Reading a minibinder's interface with a lectin

An aspartate in a surface loop is a landmark of this site on a lectin from Didymodactylos carnosus, with aromatic side chains from the starting binder gathered around it. That binder has 65 residues and meets the lectin mainly through two helices.

Target sequence: MQELHVNGTPTNCILNQGDVISLDCLGDQRTEFRWLDGFTVNGDVSLLRDPSSTGTKWRVWSHPGSCSISLESLGHIPGKKWLHGNAQDGTVRLEATSANHPDTKWSVVLTDGRYSFFSQSSVAGDKRWLDGVTISGKVVLQPAIQGYSGTQWNVVFR

Starting binder: QRRKIDEKIRSYAGFIEEAKQLLAAQRKQASSLNDAHAKDLMKDLREYIKFLRKKLAKAKRKKRR

In silico complex, binder last:
């Protein structure tokens, strides 16, 4: 068995370079809006009812010396692909920047099998937790996990 | 309005408490598991708490006017 090395990034991070995942929002409103989707044509990010769309598949990009990640939407049409967060206004979109842009970088918290994603956005702000609003399908950043059930996600490895 | 300021003060205090609890949990994990992961997250949470404390202080100053 060959040992795998990913540009100096530890292989025992919670999410690792090259992982392909779908994110199933654990918001407590029972609706059909569950799966994080990035529409690469216009950069819209929302929740969809099922993970069949290519935009519901995300490639993990690691960063040297760090367990932080960037997420690339694998949406079929080339375009805006990097999940961005803005900590000031809480907007979440795809942008065409790069995996190395601070707004595309996320810290990962794993608690009792539930994943939360903390934005490393360079914009000063208090909204940092990736939240899916399962009643509406909107995706935003929130200032806390507690009180925002959609800031907890189930991760399905592909 | 004053009601909005009071809500902001309560909110930031709550956000700070959650971040502190997460930071304490990560310190516990750092001794037993992925030190690199815990170190990165602890750094982020400390900076976040620092930012939230600045916002709380600003809101408290506004309340006194």
């Amino acid at each position: 068995m060959q040992e795998l090395h990913v540009n100096g990034t530890p292989t025992n991070c919670i999410l690792n370079q090259g992982d392909v995942i779908s994110l199933d929002c654990l918001g407590d409103q029972r609706t059909e809006f569950r799966w994080l989707d990035g529409f690469t044509v216009n950069g819209d990010v929302s929740l969809l009812r099922d993970p069949s769309s290519t935009g519901t598949k995300w490639r993990v990009w690691s960063h040297p010396g760090s367990c932080s990640i960037s997420l690339e939407s694998l949406g079929h049409i080339p375009g805006k692909k990097w999940l961005h967060g803005n900590a000031q206004d809480g907007t979440v979109r795809l942008e065409a920047t790069s995996a190395n842009h601070p707004d595309t970088k996320w810290s990962v918290v794993l608690t009792d099998g539930r994943y939360s994603f903390f934005s490393q956005s360079s914009v000063a702000g208090d909204k940092r937790w990736l939240d899916g609003v399962t009643i509406s399908g909107k995706v935003v950043l929130q200032p806390a996990i507690q009180g925002y059930s959609g800031t907890q996600w189930n991760v399905v490895f592909r | 309005q004053r009601r909005k300021i009071d809500e902001k003060i309560r909110s930031y205090a709550g956000f700070i408490e959650e971040a502190k609890q997460l930071l304490a949990a990560q310190r516990k994990q750092a001794s037993s598991l992925n030190d690199a992961h815990a170190k990165d997250l602890m750094k982020d949470l400390r900076e976040y708490i620092k930012f939230l404390r600045k916002k709380l202080a600003k809101a408290k100053r506004k309340k006194r006017r």

All structures and binding outcomes here are computed predictions, not measurements. Each candidate makes one substitution in the working design, the best binder so far, and is compared with it.

Binder Phe51, in the second helix, rests against the target loop of Ala124, Gly125 and Asp126. What happens to binding with Phe51 to Gly? Prediction: It likely falls sharply. The model cannot place this candidate reliably. Glycine removes the ring that covers the loop and may also loosen the helix, so Phe51 stays.

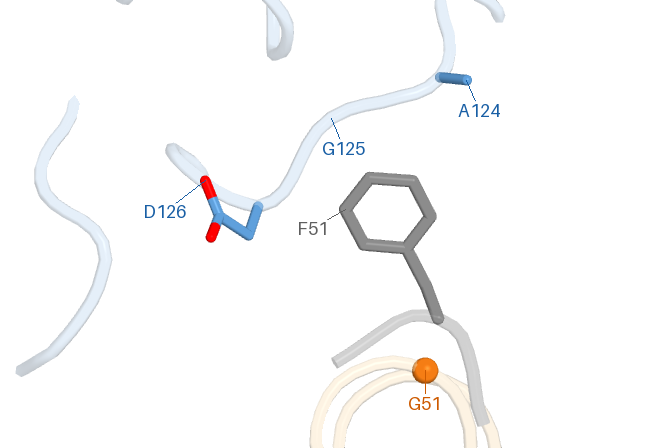
Phe51 to Gly beside target Ala124, Gly125 and Asp126, with the old side chain gray, the new residue orange and the target blue. Each close-up shows one of several predicted models, with close polar atoms joined by dashes; the text follows the consensus of the predictions, so the two can differ.

Binder Tyr48, also in the second helix, lies against target Phe118, Asp126 and Arg128 and hydrogen bonds to the backbone of Asp126 and Pro143. Does Tyr48 to Val make a weaker or stronger partner? Prediction: Much weaker, it appears. No dependable binding arrangement emerges. Valine is probably too short to fill the ring's space, and Tyr48 is retained.

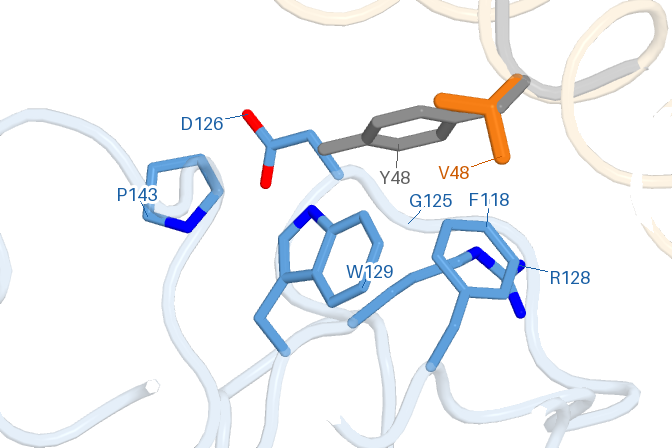
Tyr48 to Val, laid onto the earlier pose, near target Phe118, Asp126, Arg128 and Pro143.

Return to binder Phe51 and the loop beneath it. With Phe51 to Tyr, does binding drop? Prediction: No, it holds steady. Tyrosine covers the same target residues, Ala124, Gly125 and Asp126, suggesting that the ring does the work and the hydroxyl adds little. The working design keeps phenylalanine.

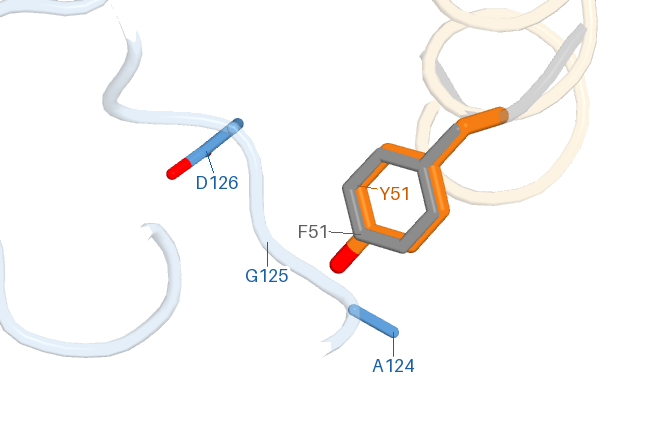
Phe51 to Tyr beside target Ala124, Gly125 and Asp126.

Binder Asp40, in the second helix, touches target Ser66 and hydrogen bonds to it and to the backbone of Cys67. How does Asp40 to Tyr change binding? Prediction: It erodes binding. The ring contacts target Gly65, Ser66 and Cys67 but makes neither hydrogen bond, and binder Tyr12 loses its bond to target Asp126. Bulk seems a poor trade for polar pairing here, so Asp40 remains.

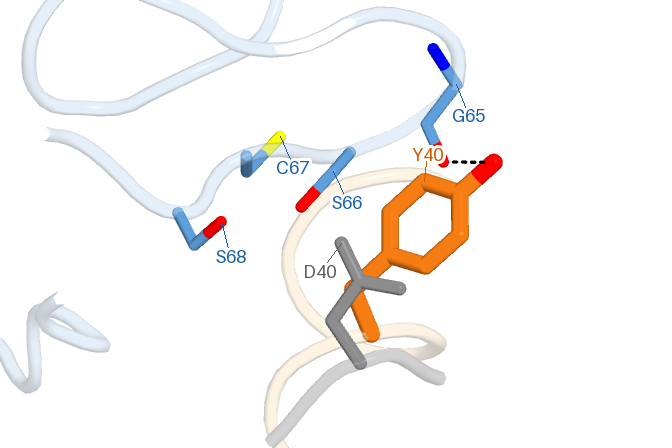
Asp40 to Tyr beside target Gly65, Ser66 and Cys67.

Binder Tyr12, in the first helix, leans on target Asp126 and hydrogen bonds to it. Is binding enhanced by Tyr12 to Lys? Prediction: No, greatly diminished. The candidate's placement is uncertain. Although lysine could pair with aspartate, its flexible chain may not replace the ring's support of the interface or the binder's fold. Tyr12 stays.

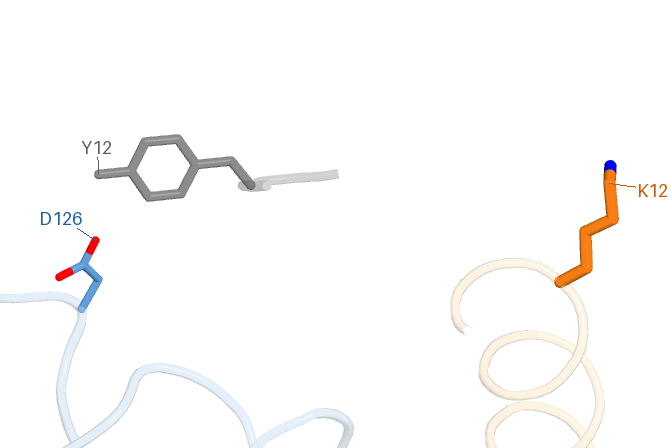
Tyr12 to Lys, laid onto the earlier pose, near target Asp126.

Binder Glu18, in the first helix, contacts target Ala144 and Ile145 and hydrogen bonds to the backbone of Ile145 and Gln146. Does Glu18 to His reduce affinity? Prediction: Yes, it reduces it. No trustworthy pose results. A carboxylate is well suited to accepting bonds from backbone NH groups, and histidine probably cannot match that geometry. The substitution is dropped.

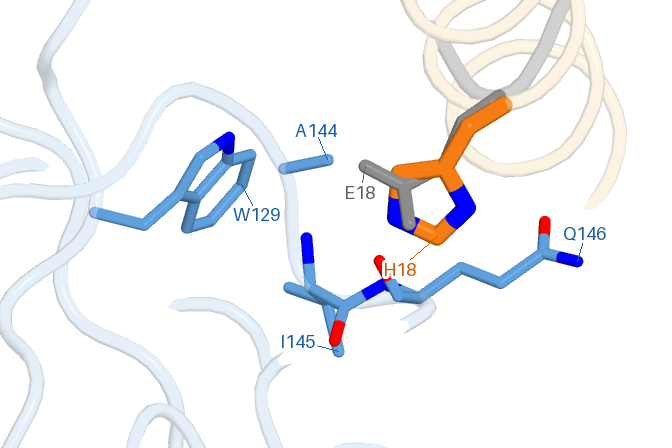
Glu18 to His near target Ala144, Ile145 and Gln146.

With binder Glu18 still against that loop, what happens to binding with Glu18 to Met? Prediction: It likely goes down a long way. The model again finds no convincing placement. Methionine has similar reach but is a poor hydrogen bond partner, which suggests that length alone is insufficient. Glu18 is kept.

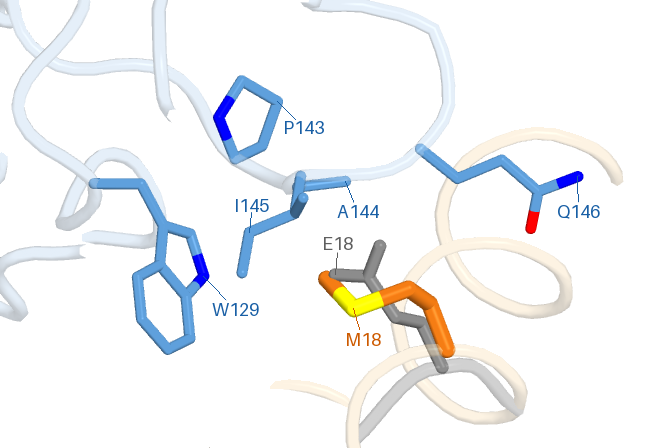
Glu18 to Met near target Ala144, Ile145 and Gln146.

Binder Leu41, in the second helix, meets Val109 on a target strand. Is the Leu41 to Gln candidate a weaker or stronger partner? Prediction: Far weaker, it appears. Its position on the target is unresolved. A polar amide beside a nonpolar valine would plausibly give up water without finding new partners. Glutamine is not adopted.

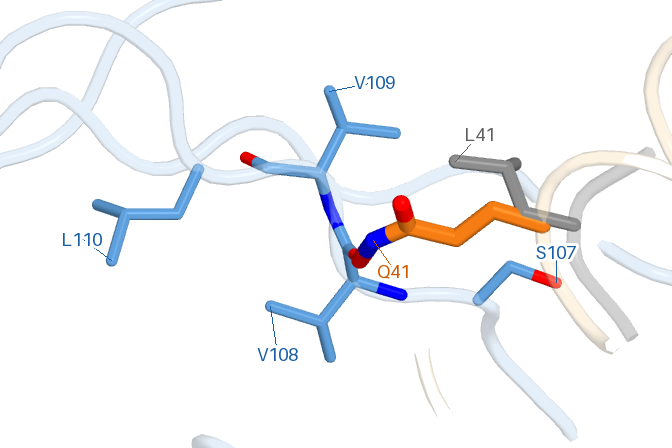
Leu41 to Gln near target Ser107, Val108 and Val109.

Consider the same contact between binder Leu41 and target Val109. With Leu41 to Val, does binding drop? Prediction: No, it climbs steeply. Valine still touches Val109, while binder Asp40 loses its hydrogen bond to target Ser66. The contacts do not explain the gain, though a shorter nonpolar side chain may seat the helix more comfortably. Val41 enters the working design.

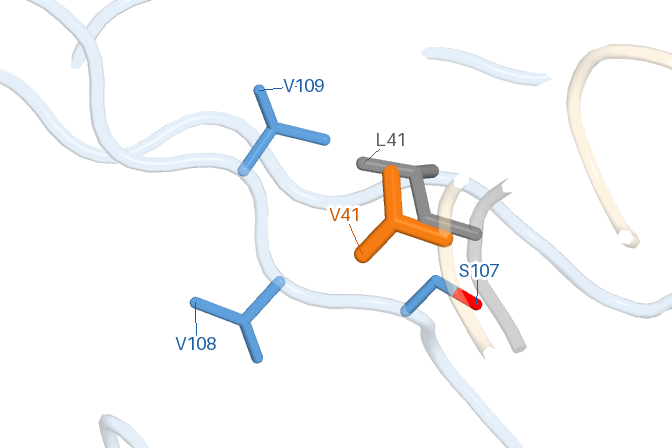
Leu41 to Val beside target Ser107, Val108 and Val109.

Binder Asp40 now touches target Ser66 and hydrogen bonds to the backbone of Cys67. How does Asp40 to Ser change binding? Prediction: It weakens binding. Serine keeps that bond and lies against both residues, so the contacts offer no clear reason. Since tyrosine also fares worse, aspartate's charge or shape may matter. Asp40 stays.

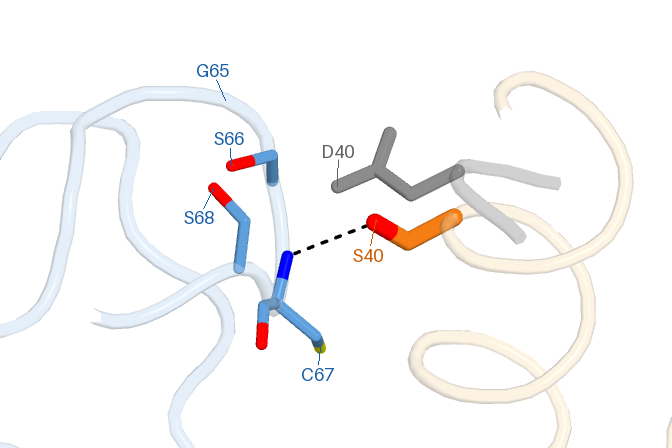
Asp40 to Ser beside target Ser66 and Cys67.

Binder Glu18 still bonds to the backbone of target Ile145 and Gln146. Is binding enhanced by Glu18 to Asp? Prediction: No, essentially unaltered. Aspartate preserves those bonds and touches Ala144, Ile145 and Gln146. Elsewhere, binder Leu22 gains contact with target Ile145, and binder Ala36 leaves target Pro10. Set beside histidine and methionine, this points to the carboxylate as the useful feature. The working design keeps Glu18.

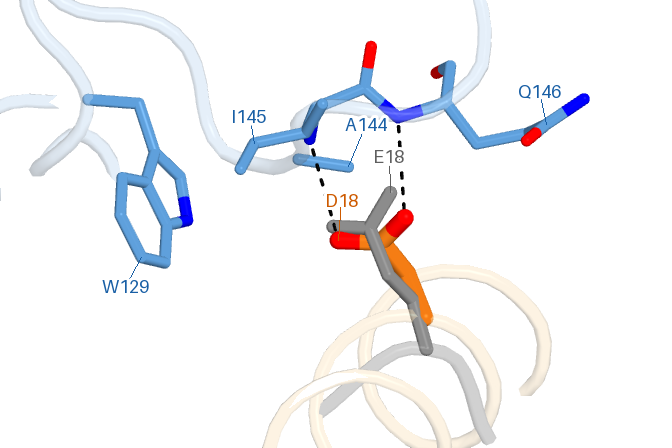
Glu18 to Asp beside target Ala144, Ile145 and Gln146.

Binder Phe15, in the first helix, sits on target Pro143 and Ala144. Does Phe15 to Trp reduce affinity? Prediction: No, it raises it. Tryptophan meets the same residues, and its broader ring may cover their nonpolar surface more fully. Binder Tyr12 loses both its contact and its hydrogen bond with target Asp126, so that pairing seems dispensable in this setting. Trp15 is carried forward.

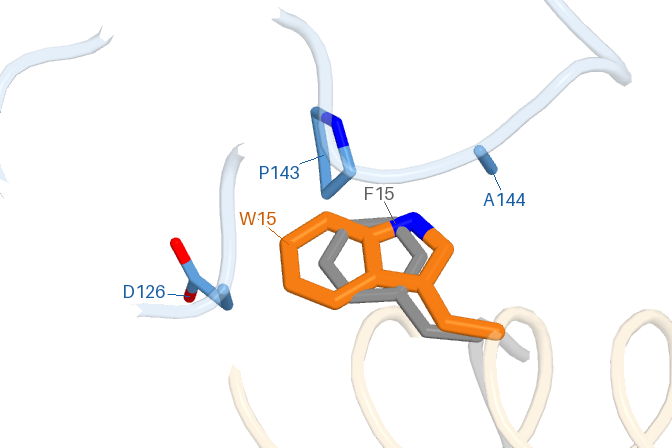
Phe15 to Trp near target Asp126, Pro143 and Ala144.

Binder Tyr48 still combines ring contacts with hydrogen bonds to the backbone of target Asp126 and Pro143. What happens to binding with Tyr48 to Phe? Prediction: It likely stays put. The bonds disappear, as does binder Ala36's contact with target Pro10, but the ring remains against target Phe118, Asp126 and Arg128. Together with the valine result, this suggests the ring matters more than the hydroxyl. Tyr48 is retained.

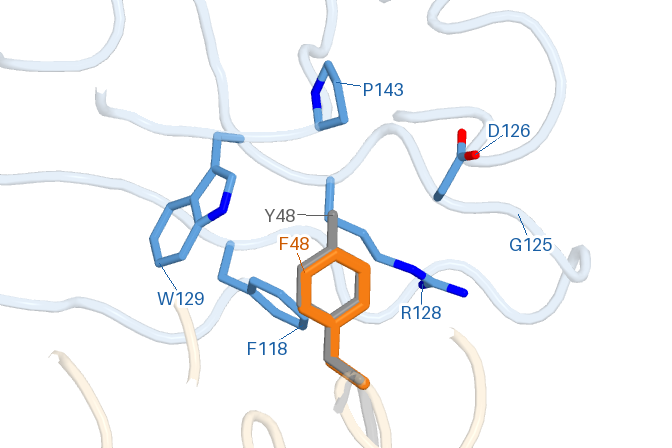
Tyr48 to Phe near target Phe118, Asp126, Arg128 and Pro143.

Binder His37, early in the second helix, touches target Ile14, Cys67 and Val108 and hydrogen bonds to the Val108 backbone. Does His37 to Asn make a weaker or stronger partner? Prediction: Stronger, it appears. Asparagine stays against Ile14 and Cys67 and bonds to the backbone of both Ile14 and Val108. Its compact amide can donate and accept hydrogen bonds, which probably suits this bridge. Asn37 joins the working design.

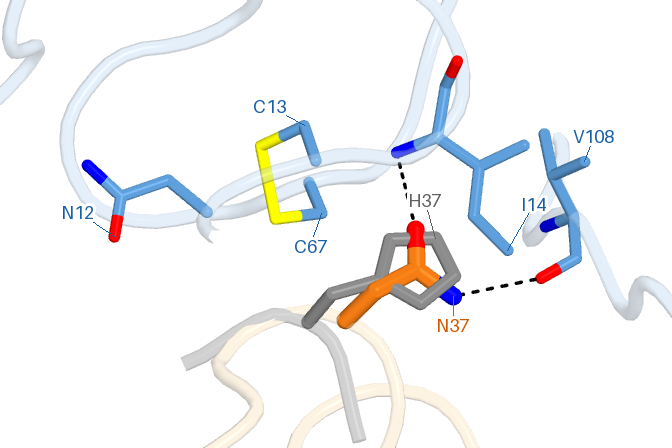
His37 to Asn beside target Ile14, Cys67 and Val108.

In this updated design, binder Phe51 still covers target Ala124, Gly125 and Asp126. With Phe51 to Tyr, does binding drop now? Prediction: No, it holds level. The contacts are unchanged, and the hydroxyl again seems to bring nothing. Phe51 remains.

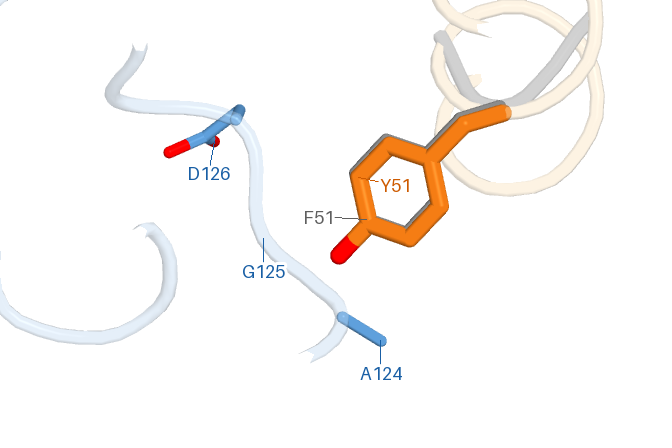
Phe51 to Tyr against target Ala124, Gly125 and Asp126.

Binder Asp35, in the loop between the helices, only grazes target Asn12. How does Asp35 to Asn change binding? Prediction: It leaves binding about as is. Asparagine makes no consistent target contact, so the charge at this peripheral position probably matters little. Asp35 stays.

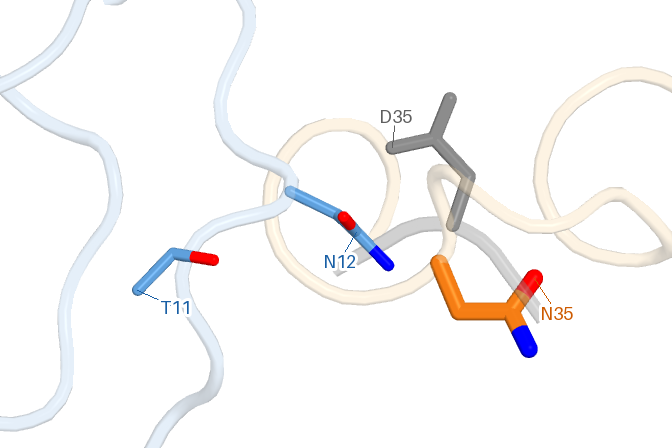
Asp35 to Asn near target Thr11 and Asn12.

Binder Leu45, in the second helix, makes only faint contact with target Phe118 and Trp129. Is binding enhanced by Leu45 to Glu? Prediction: No, severely diminished. The model cannot settle on a credible complex. Even a lightly touching position may be sheltered, and a charge there could be costly beside the target's rings or disturb the binder's own core. Leu45 is kept.

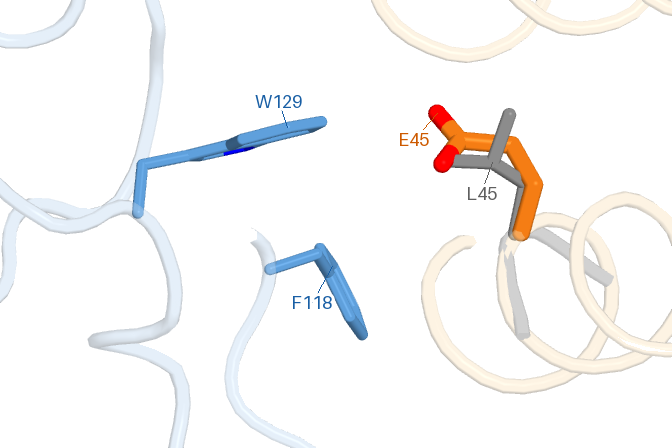
Leu45 to Glu, laid onto the earlier pose, near target Phe118 and Trp129.

The best design overall combines Leu41 to Val, Phe15 to Trp and His37 to Asn. It is predicted to bind far better than the starting binder, with a confidently modelled interface.

Final binder: QRRKIDEKIRSYAGWIEEAKQLLAAQRKQASSLNDANAKDVMKDLREYIKFLRKKLAKAKRKKRR

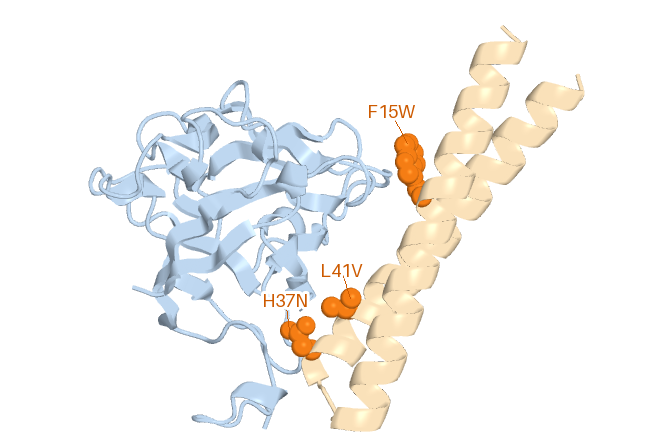
The final complex, with the target pale blue, the binder pale orange and side chains that differ from the start as orange spheres.

For this target, the predictions favor aromatic side chains at binder positions 15, 48 and 51: tryptophan over target Pro143 and Ala144, and either phenylalanine or tyrosine at both 48 and 51, around target Asp126. They favor a compact nonpolar valine at 41, facing target Val109. Polar groups do well against the target's backbone, with asparagine at 37 bridging Ile14 and Val108, aspartate at 40 beside Cys67, and either acidic residue at 18 by Ile145 and Gln146. Binder Leu22 against target Trp129, and binder Asp44 bonding to target Ser107 and Gln120, also form part of the interface, though neither is varied here.

The predictions argue against replacing the rings at binder positions 48 and 51 with small residues, giving up the carboxylate at 18 or 40, or placing glutamine at 41, glutamate at 45 or lysine at 12.